The target was subunit E of formylmethanofuran dehydrogenase from Methanotrichaceae.

Target sequence: MYTINPDTVSLDNMIERGTEFHGHLGPFLVLGIRMGLAALSELGSRGHKDISAVVRSGSRPPVSCLADGIQISTGCTLGKGNISVLQDGVPEATFSSNGRTVSFRVRGSIAEKISKLSHDELEDFSWKISRMPLDSIIERL

Starting minibinder: QLSLNERAYENGRMPPTPMDAISAALRRRARETGDPSDLRSARQFEAEKERKARANGFPDYEAMRRQ

The predicted pose of the binder on its target:
């Protein structure tokens, strides 16, 4: 059984794998990866079948890319049936493991900054997000 | 497999299912914010649980949860 350890995993490696899966690098992909790792750490979960996620992102890019990032970092997948996407169109997710829950939302200031970036700025900002303090990009609800 | 009575006893000592835990969290958020969109999100997920139960051959989610 494979496990994910959020304290030792290479974030850069996850971002690379996530970019291959997703087809491009974008800021919501990275936000989803970081949110998923935060959920694993908070819940003490080993990922994959040990965690469930509900993502309120909707199905329209760019916000919907959050769900792809969450799948990469937590191992939740459509095929395992442990991730659901709700059509609210907001960059928020709730995770559960062993009866406990945690919820996160991308900070509004971060979402607003992303909306104002030109296409040429998206990849650089994605890498910046990967280096920023977690509390400055995501709020725990 | 445990009987329904034995499951009820053990459920008093077991953590909630992931779907129940998430529903409770979404409902709590809706109460805290008073935002209709948060309540709609909770209801949307609850409807998805019911659809999943029926797709798995149960009459409703409560029946699936207790198995």
């Amino acid at each position: 059984m494979y496990t994910i350890n959020p304290d030792t995993v290479s974030l850069d490696n996850m971002i690379e794998r996530g970019t291959e899966f997703h087809g491009h690098l974008g800021p919501f992909l990275v936000l989803g990866i970081r949110m998923g790792l935060a959920a694993l750490s908070e819940l003490g979960s080993r990922g994959h079948k040990d965690i469930s996620a509900v993502v309120r992102s909707g199905s329209r890019p760019p916000v919907s890319c959050l769900a792809d990032g969450i799948q990469i970092s937590t191992g939740c997948t459509l095929g395992k049936g442990n991730i659901s996407v709700l059509q609210d169109g907001v960059p928020e997710a709730t995770f559960s493991s062993n009866g406990r829950t945690v919820s996160f939302r991308v900070r509004g200031s971060i979402a607003e900054k992303i909306s104002k970036l030109s296409h040429d700025e998206l990849e650089d900002f994605s890498w910046k997000i990967s280096r920023m303090p977690l509390d400055s990009i995501i709020e725990r609800l | 497999q445990l009987s329904l009575n034995e499951r009820a006893y053990e459920n008093g000592r077991m953590p909630p299912t992931p779907m129940d835990a998430i529903s409770a969290a979404l409902r709590r958020r809706a109460r805290e914010t008073g935002d209709p969109s948060d309540l709609r999100s909770a209801r949307q997920f609850e409807a998805e649980k019911e659809r999943k139960a029926r797709a798995n051959g149960f009459p409703d989610y409560e029946a699936m949860r207790r198995q």

All structures and outcomes below came from computational prediction, and none from measurement.

The first candidate changed I to M at position 22, A to Y at 25 and Q to R at 44. In the starting binder, the initial reference, I22 lay against target S52, V54, T94 and S96, A25 against T101, and Q44 against L86 and the Q87 backbone. In silico, affinity declined sharply. No reliable pose emerged, so contacts could not explain the loss.

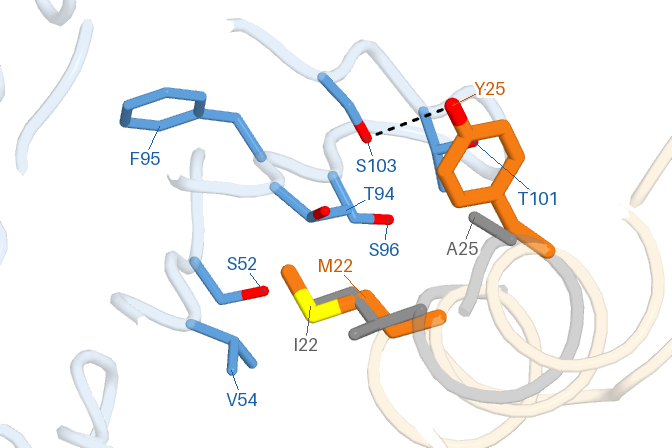
Binder mutations I to M at 22 and A to Y at 25 near target V54, T94 and T101, with old side chains gray, new ones orange and target residues blue. Each close-up shows one of several predicted models, with close polar atoms joined by dashes; the text goes by what most predictions agree on, which may be fewer bonds.

Next came P to A at position 18, A to L at 25 and L to K at 26. Binder P18 had grazed target S52 and S96, A25 had met T101, and L26 had brushed T94. The mutations rendered the binder less potent in prediction. It docked differently, with L25 against target F28, P62, I114 and S115, perhaps because the larger leucine suited that hydrophobic patch.

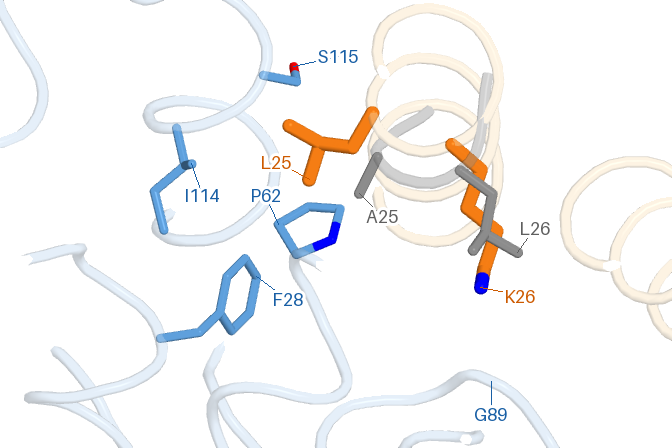
Binder mutations A to L at 25 and L to K at 26, overlaid near target F28, P62 and G89.

The third candidate changed P to S at position 15, Q to H at 44 and K to V at 52. Binder P15 had no steady partner, Q44 hydrogen-bonded to the target's Q87 backbone, and K52 grazed target G81 and S84. The modelled hold on the target was much looser. Without a dependable pose, the cause stayed unclear.

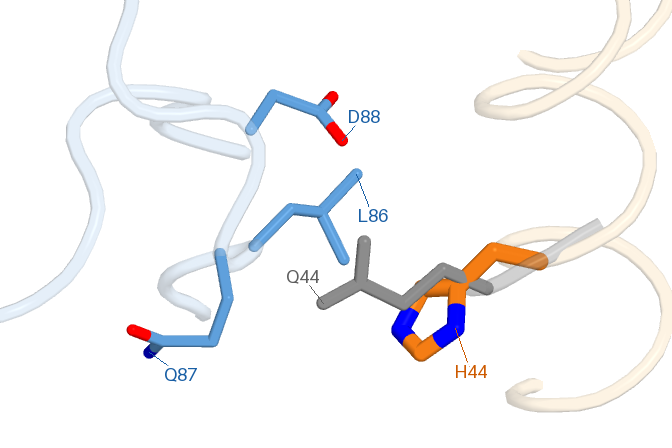
Binder mutation Q to H at 44 near target L86, Q87 and D88.

Another candidate combined Q to E at position 44, K to M at 49 and K to R at 52. Binder Q44 and K52 had the contacts just described, while binder K49 had no lasting ones. Computed affinity improved, and this became the reference. E44 kept the glutamine's contacts, M49 stayed free, and R52 hydrogen-bonded to target S84 and the G81 backbone. Arginine's longer reach and multiple donors plausibly helped, though no mutation was isolated.

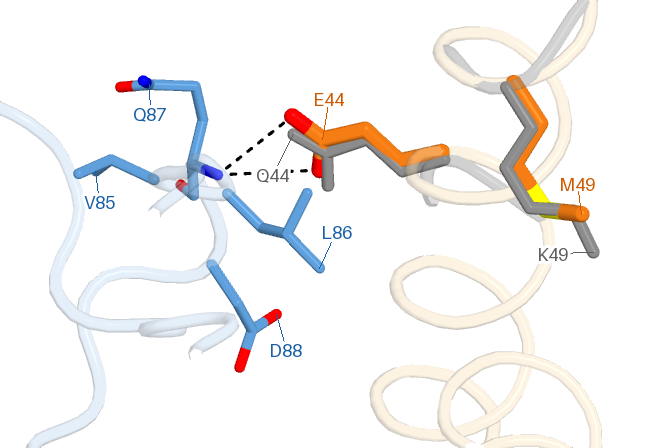
Binder mutations Q to E at 44 and K to M at 49, with target V85 through D88.

I to V at position 22, S to M at 41 and F to I at 45 followed. Binder I22 lay across the target's strands, S41 hydrogen-bonded to target R56, and F45 covered target V54 and L86. These mutations left the binder far less potent in the model. The pose changed: V22 touched only V54 and T94, M41 met target S103, and I45 merely grazed R56. Reduced hydrophobic coverage and the missing serine hydroxyl were both possible causes.

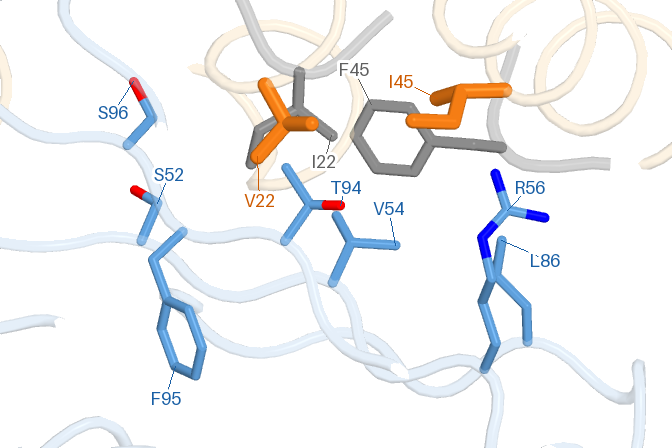
Binder mutations I to V at 22 and F to I at 45 near target V54, L86 and T94.

The sixth candidate carried A to N at position 25, R to H at 28 and D to W at 38. Binder A25 rested on target T101, which R28 brushed, and D38 formed a salt bridge with target R56. The predicted grip was far looser, with no trustworthy pose. Tryptophan could not replace the salt bridge, which may have contributed.

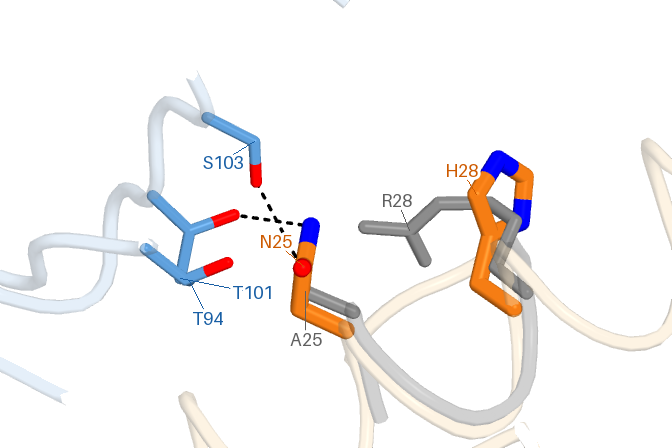
Binder mutations A to N at 25 and R to H at 28 near target T94, T101 and S103.

P to T at position 18 was then paired with D to R at 35. Binder P18 lightly touched target S52 and S96, and loop residue D35 had no steady partner. In silico, affinity improved, and both mutations entered the reference. T18 kept the light contacts, while R35 sat near the like-charged target R105, so neither site explained the gain. Elsewhere, binder I22 lost target S52, but M14 gained packing against target S52 and N82, and E10 a backbone hydrogen bond with target K49. The benefit may have been indirect.

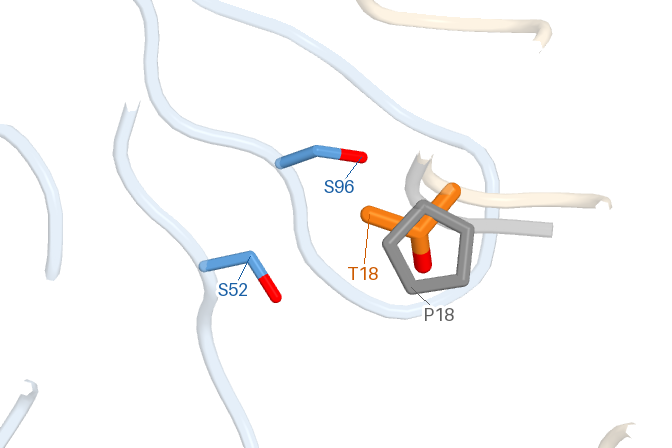
Binder mutation P to T at 18 near target S52 and S96.

The next candidate changed A to Y at position 21 and R to D at 29. Binder A21 skimmed target S96, G99 and T101, while R29 leaned on L141 near the positive R105. The pair made the binder's expected potency much lower. In a different pose, Y21 lay against target V90, P91, E92 and R105 and bonded to the V106 backbone, while D29 found no steady partner. Tyrosine may have been too bulky for the original arrangement.

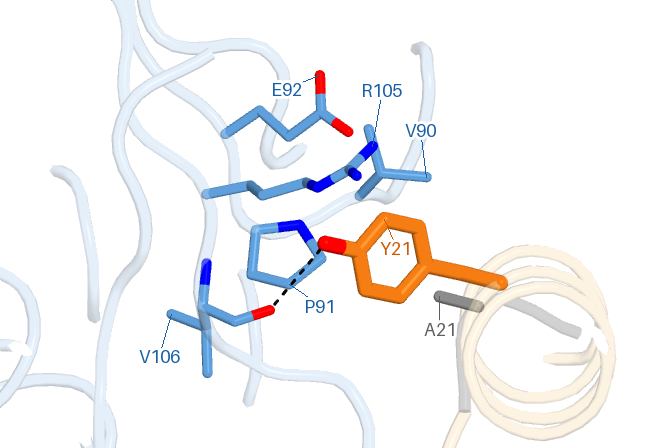
Binder mutation A to Y at 21, overlaid near target V90, P91, E92 and R105.

A to I at position 21, I to Y at 22 and S to F at 37 came together. Binder A21 lay near target T101, I22 rested on V54, T94 and S96, and S37 brushed R56 and D88. The computed hold was far looser. No pose was convincing, and crowding by three enlarged side chains was one possible reason.

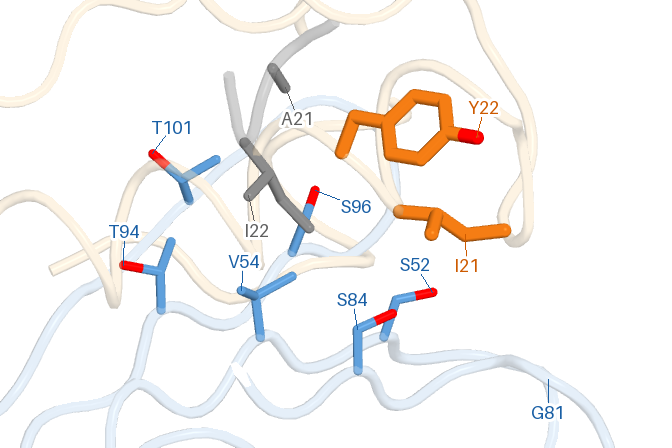
Binder mutations I to Y at 22 and A to I at 21, overlaid near target V54, T94 and S96.

The tenth candidate changed M to N at position 14 and I to L at 22. Binder M14 reached from a loop to target S52, N82 and I83, and I22 met V54, T94 and S96. Predicted affinity declined relative to the reference. L22 added target F95, but N14 traded methionine's packing for a hydrogen bond to the target's G81 backbone. Binder E10 lost its bond to K49, while the N-terminus picked up target D50 and N98. The short, polar asparagine seemed the likelier liability.

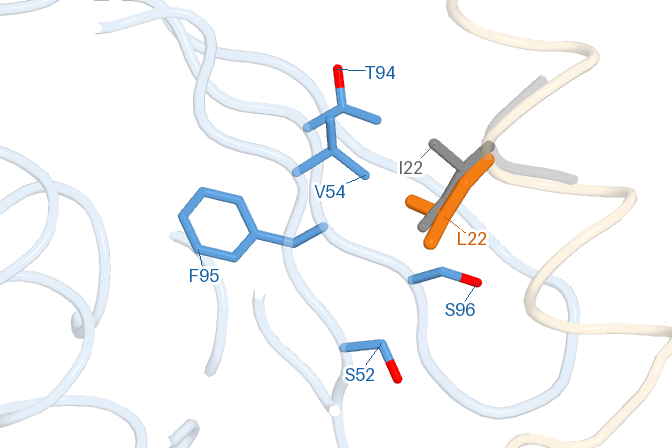
Binder mutation I to L at 22 near target V54, T94, F95 and S96.

Then came E to W at position 10, T to L at 18 and I to Q at 22. Binder E10 had its backbone bond with target K49, T18 grazed S52 and S96, and I22 covered the V54 patch. The mutations rendered the binder much less potent in prediction. Its placement was uncertain, though a polar amide plausibly made a poor partner for V54.

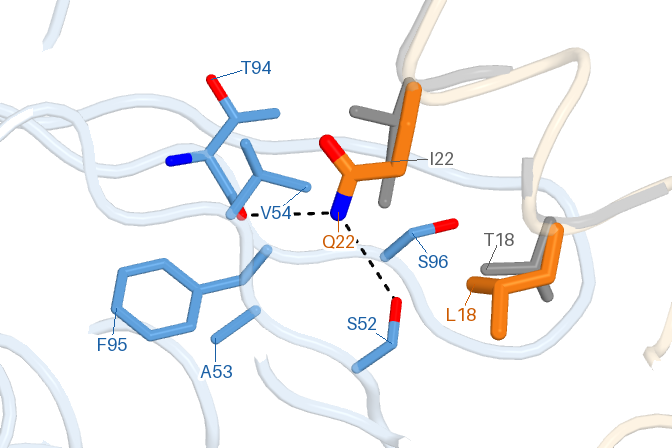
Binder mutations I to Q at 22 and T to L at 18 near target S52, V54 and S96.

The twelfth candidate changed Y to Q at position 9, T to A at 18 and I to L at 22. Binder Y9 rested on target K49, with T18 and I22 placed as before. The modelled hold was tighter, and this became the reference. Q9 hydrogen-bonded to target D50, A18 kept the light contacts, L22 added target F95, and F45 gained target S84. Leucine's branching farther from the backbone may have fitted the strands better. It had now appeared in both a gain and a loss, however, so the accompanying mutations evidently mattered.

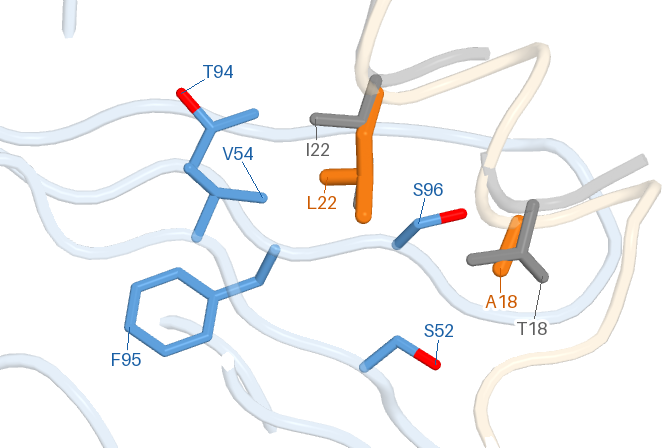
Binder mutations I to L at 22 and T to A at 18 near target S52, V54 and F95.

M to N at position 14 returned alongside A to G at 18. Binder M14 lay against target S52, N82 and I83, and A18 skimmed S52 and S96. In silico, affinity declined. N14 had no steady contact and E10 again lost its bond to K49, although L22 added target S52 and A53. This repeat suggested that methionine helped seat the loop, but glycine could also have destabilized the second helix.

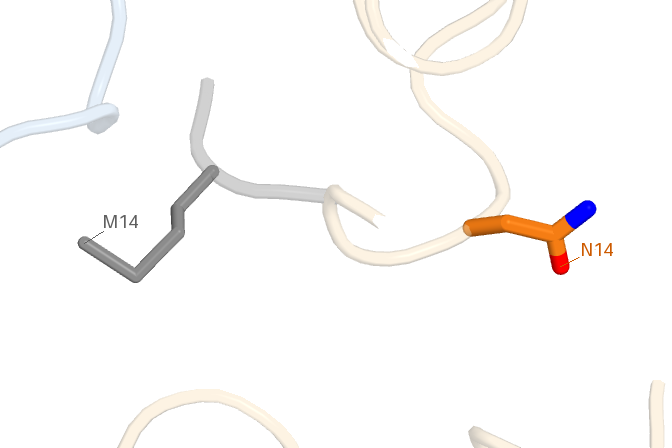
Binder mutation M to N at 14 in overlay, with no target residue near enough to draw.

Another candidate combined Q to Y at position 9, L to D at 26 and R to M at 29. Binder Q9 bonded to target D50, L26 lightly touched V54, R56, L86 and T94, and R29 met L141. These left the binder far less potent by computation, with no reliable pose. Tyrosine had been tolerated at 9 earlier, so suspicion fell on the other two mutations.

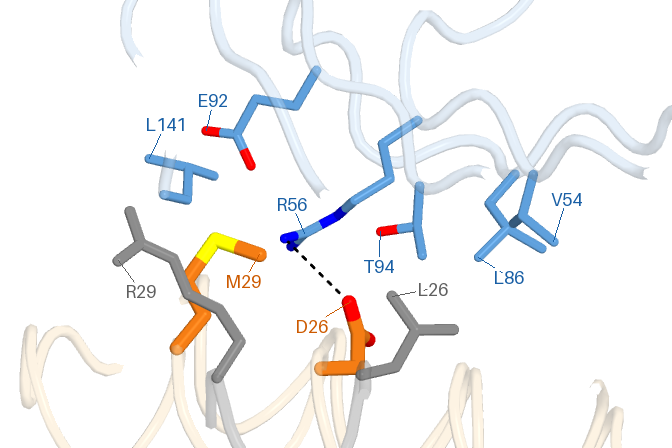
Binder mutations R to M at 29 and L to D at 26 near target V54, L86 and L141.

M to E at position 14, L to Y at 22 and F to V at 45 followed. Binder M14 covered the target's I83 area, L22 met V54 and T94 through S96, and F45 met V54, S84 and L86. The expected grip was much looser. No dependable pose remained, perhaps because three hydrophobic contacts had been altered at once, in charge or size.

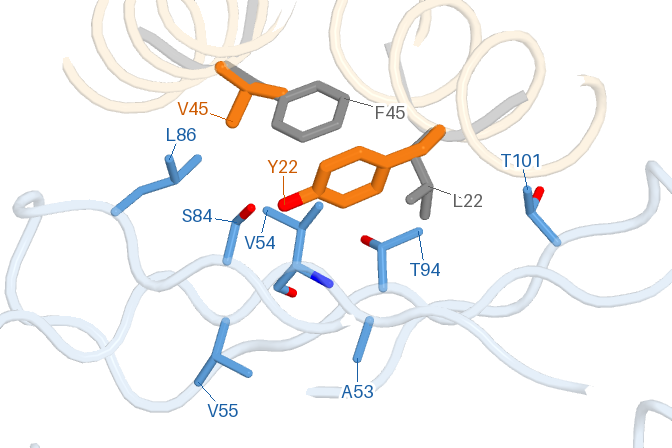
Binder mutations L to Y at 22 and F to V at 45, overlaid near target V54, L86 and T94.

The sixteenth candidate changed L to D at position 26 and R to Y at 52. Binder L26 bordered target V54 and L86, and R52 hydrogen-bonded to G81 and S84. Computed affinity fell steeply, and the pose was unresolved. Both candidates with D26 had fared poorly, suggesting a cost for placing a carboxylate beside hydrophobic residues, although losing arginine's bonds could also have mattered.

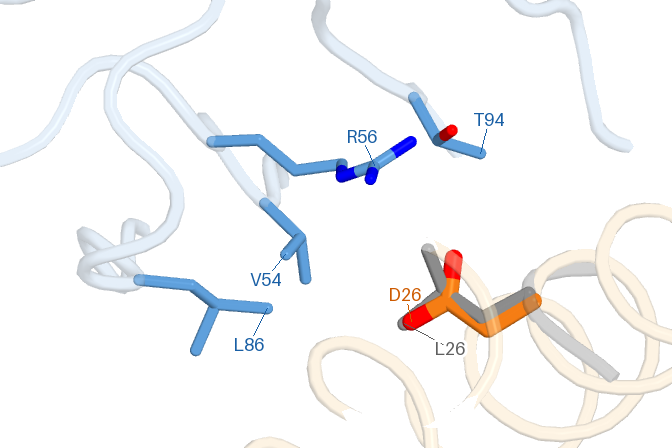
Binder mutation L to D at 26, overlaid near target V54, R56, L86 and T94.

The best design was the twelfth candidate, which carried Q9, A18, L22, R35, E44, M49 and R52. Its interface was confidently modelled, and its predicted binding was far better than that of the starting binder.

Final sequence: QLSLNERAQENGRMPPTAMDALSAALRRRARETGRPSDLRSAREFEAEMERRARANGFPDYEAMRRQ

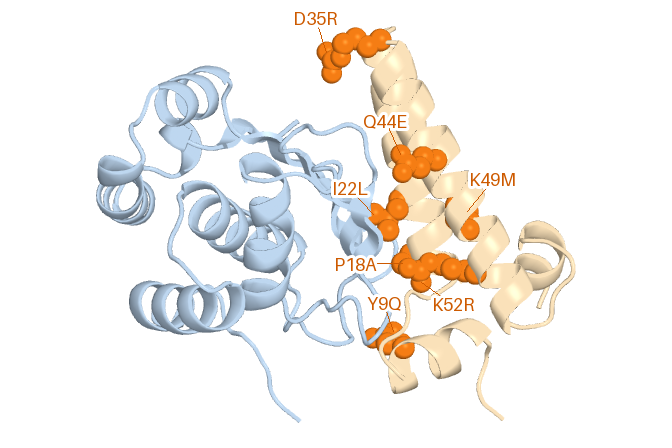
The whole final complex, with the target pale blue, the binder pale orange and side chains that differ from the start as orange spheres.

Overall, the predictions favored hydrophobic coverage of the target's strands: binder L22 on V54, T94, F95 and S96, binder F45 on V54, S84 and L86, and binder M14 on S52, N82 and I83. Around this core, the favored designs had polar partners, with an acid at 38 and a small hydroxyl at 41 for target R56, arginine at 52 for G81 and S84, glutamine at 9 for D50, and glutamate at 44 beside L86 and Q87. They also kept alanine at 21 and 25, close to target T101.

Because mutations always came in groups, the cautions were inferences. The predictions disfavored bulk at binder positions 21 and 25, aromatic or polar residues at 22, smaller residues at 45, polar replacements at 14, aspartate at 26, and removal of the polar anchors at 38, 41 and 52.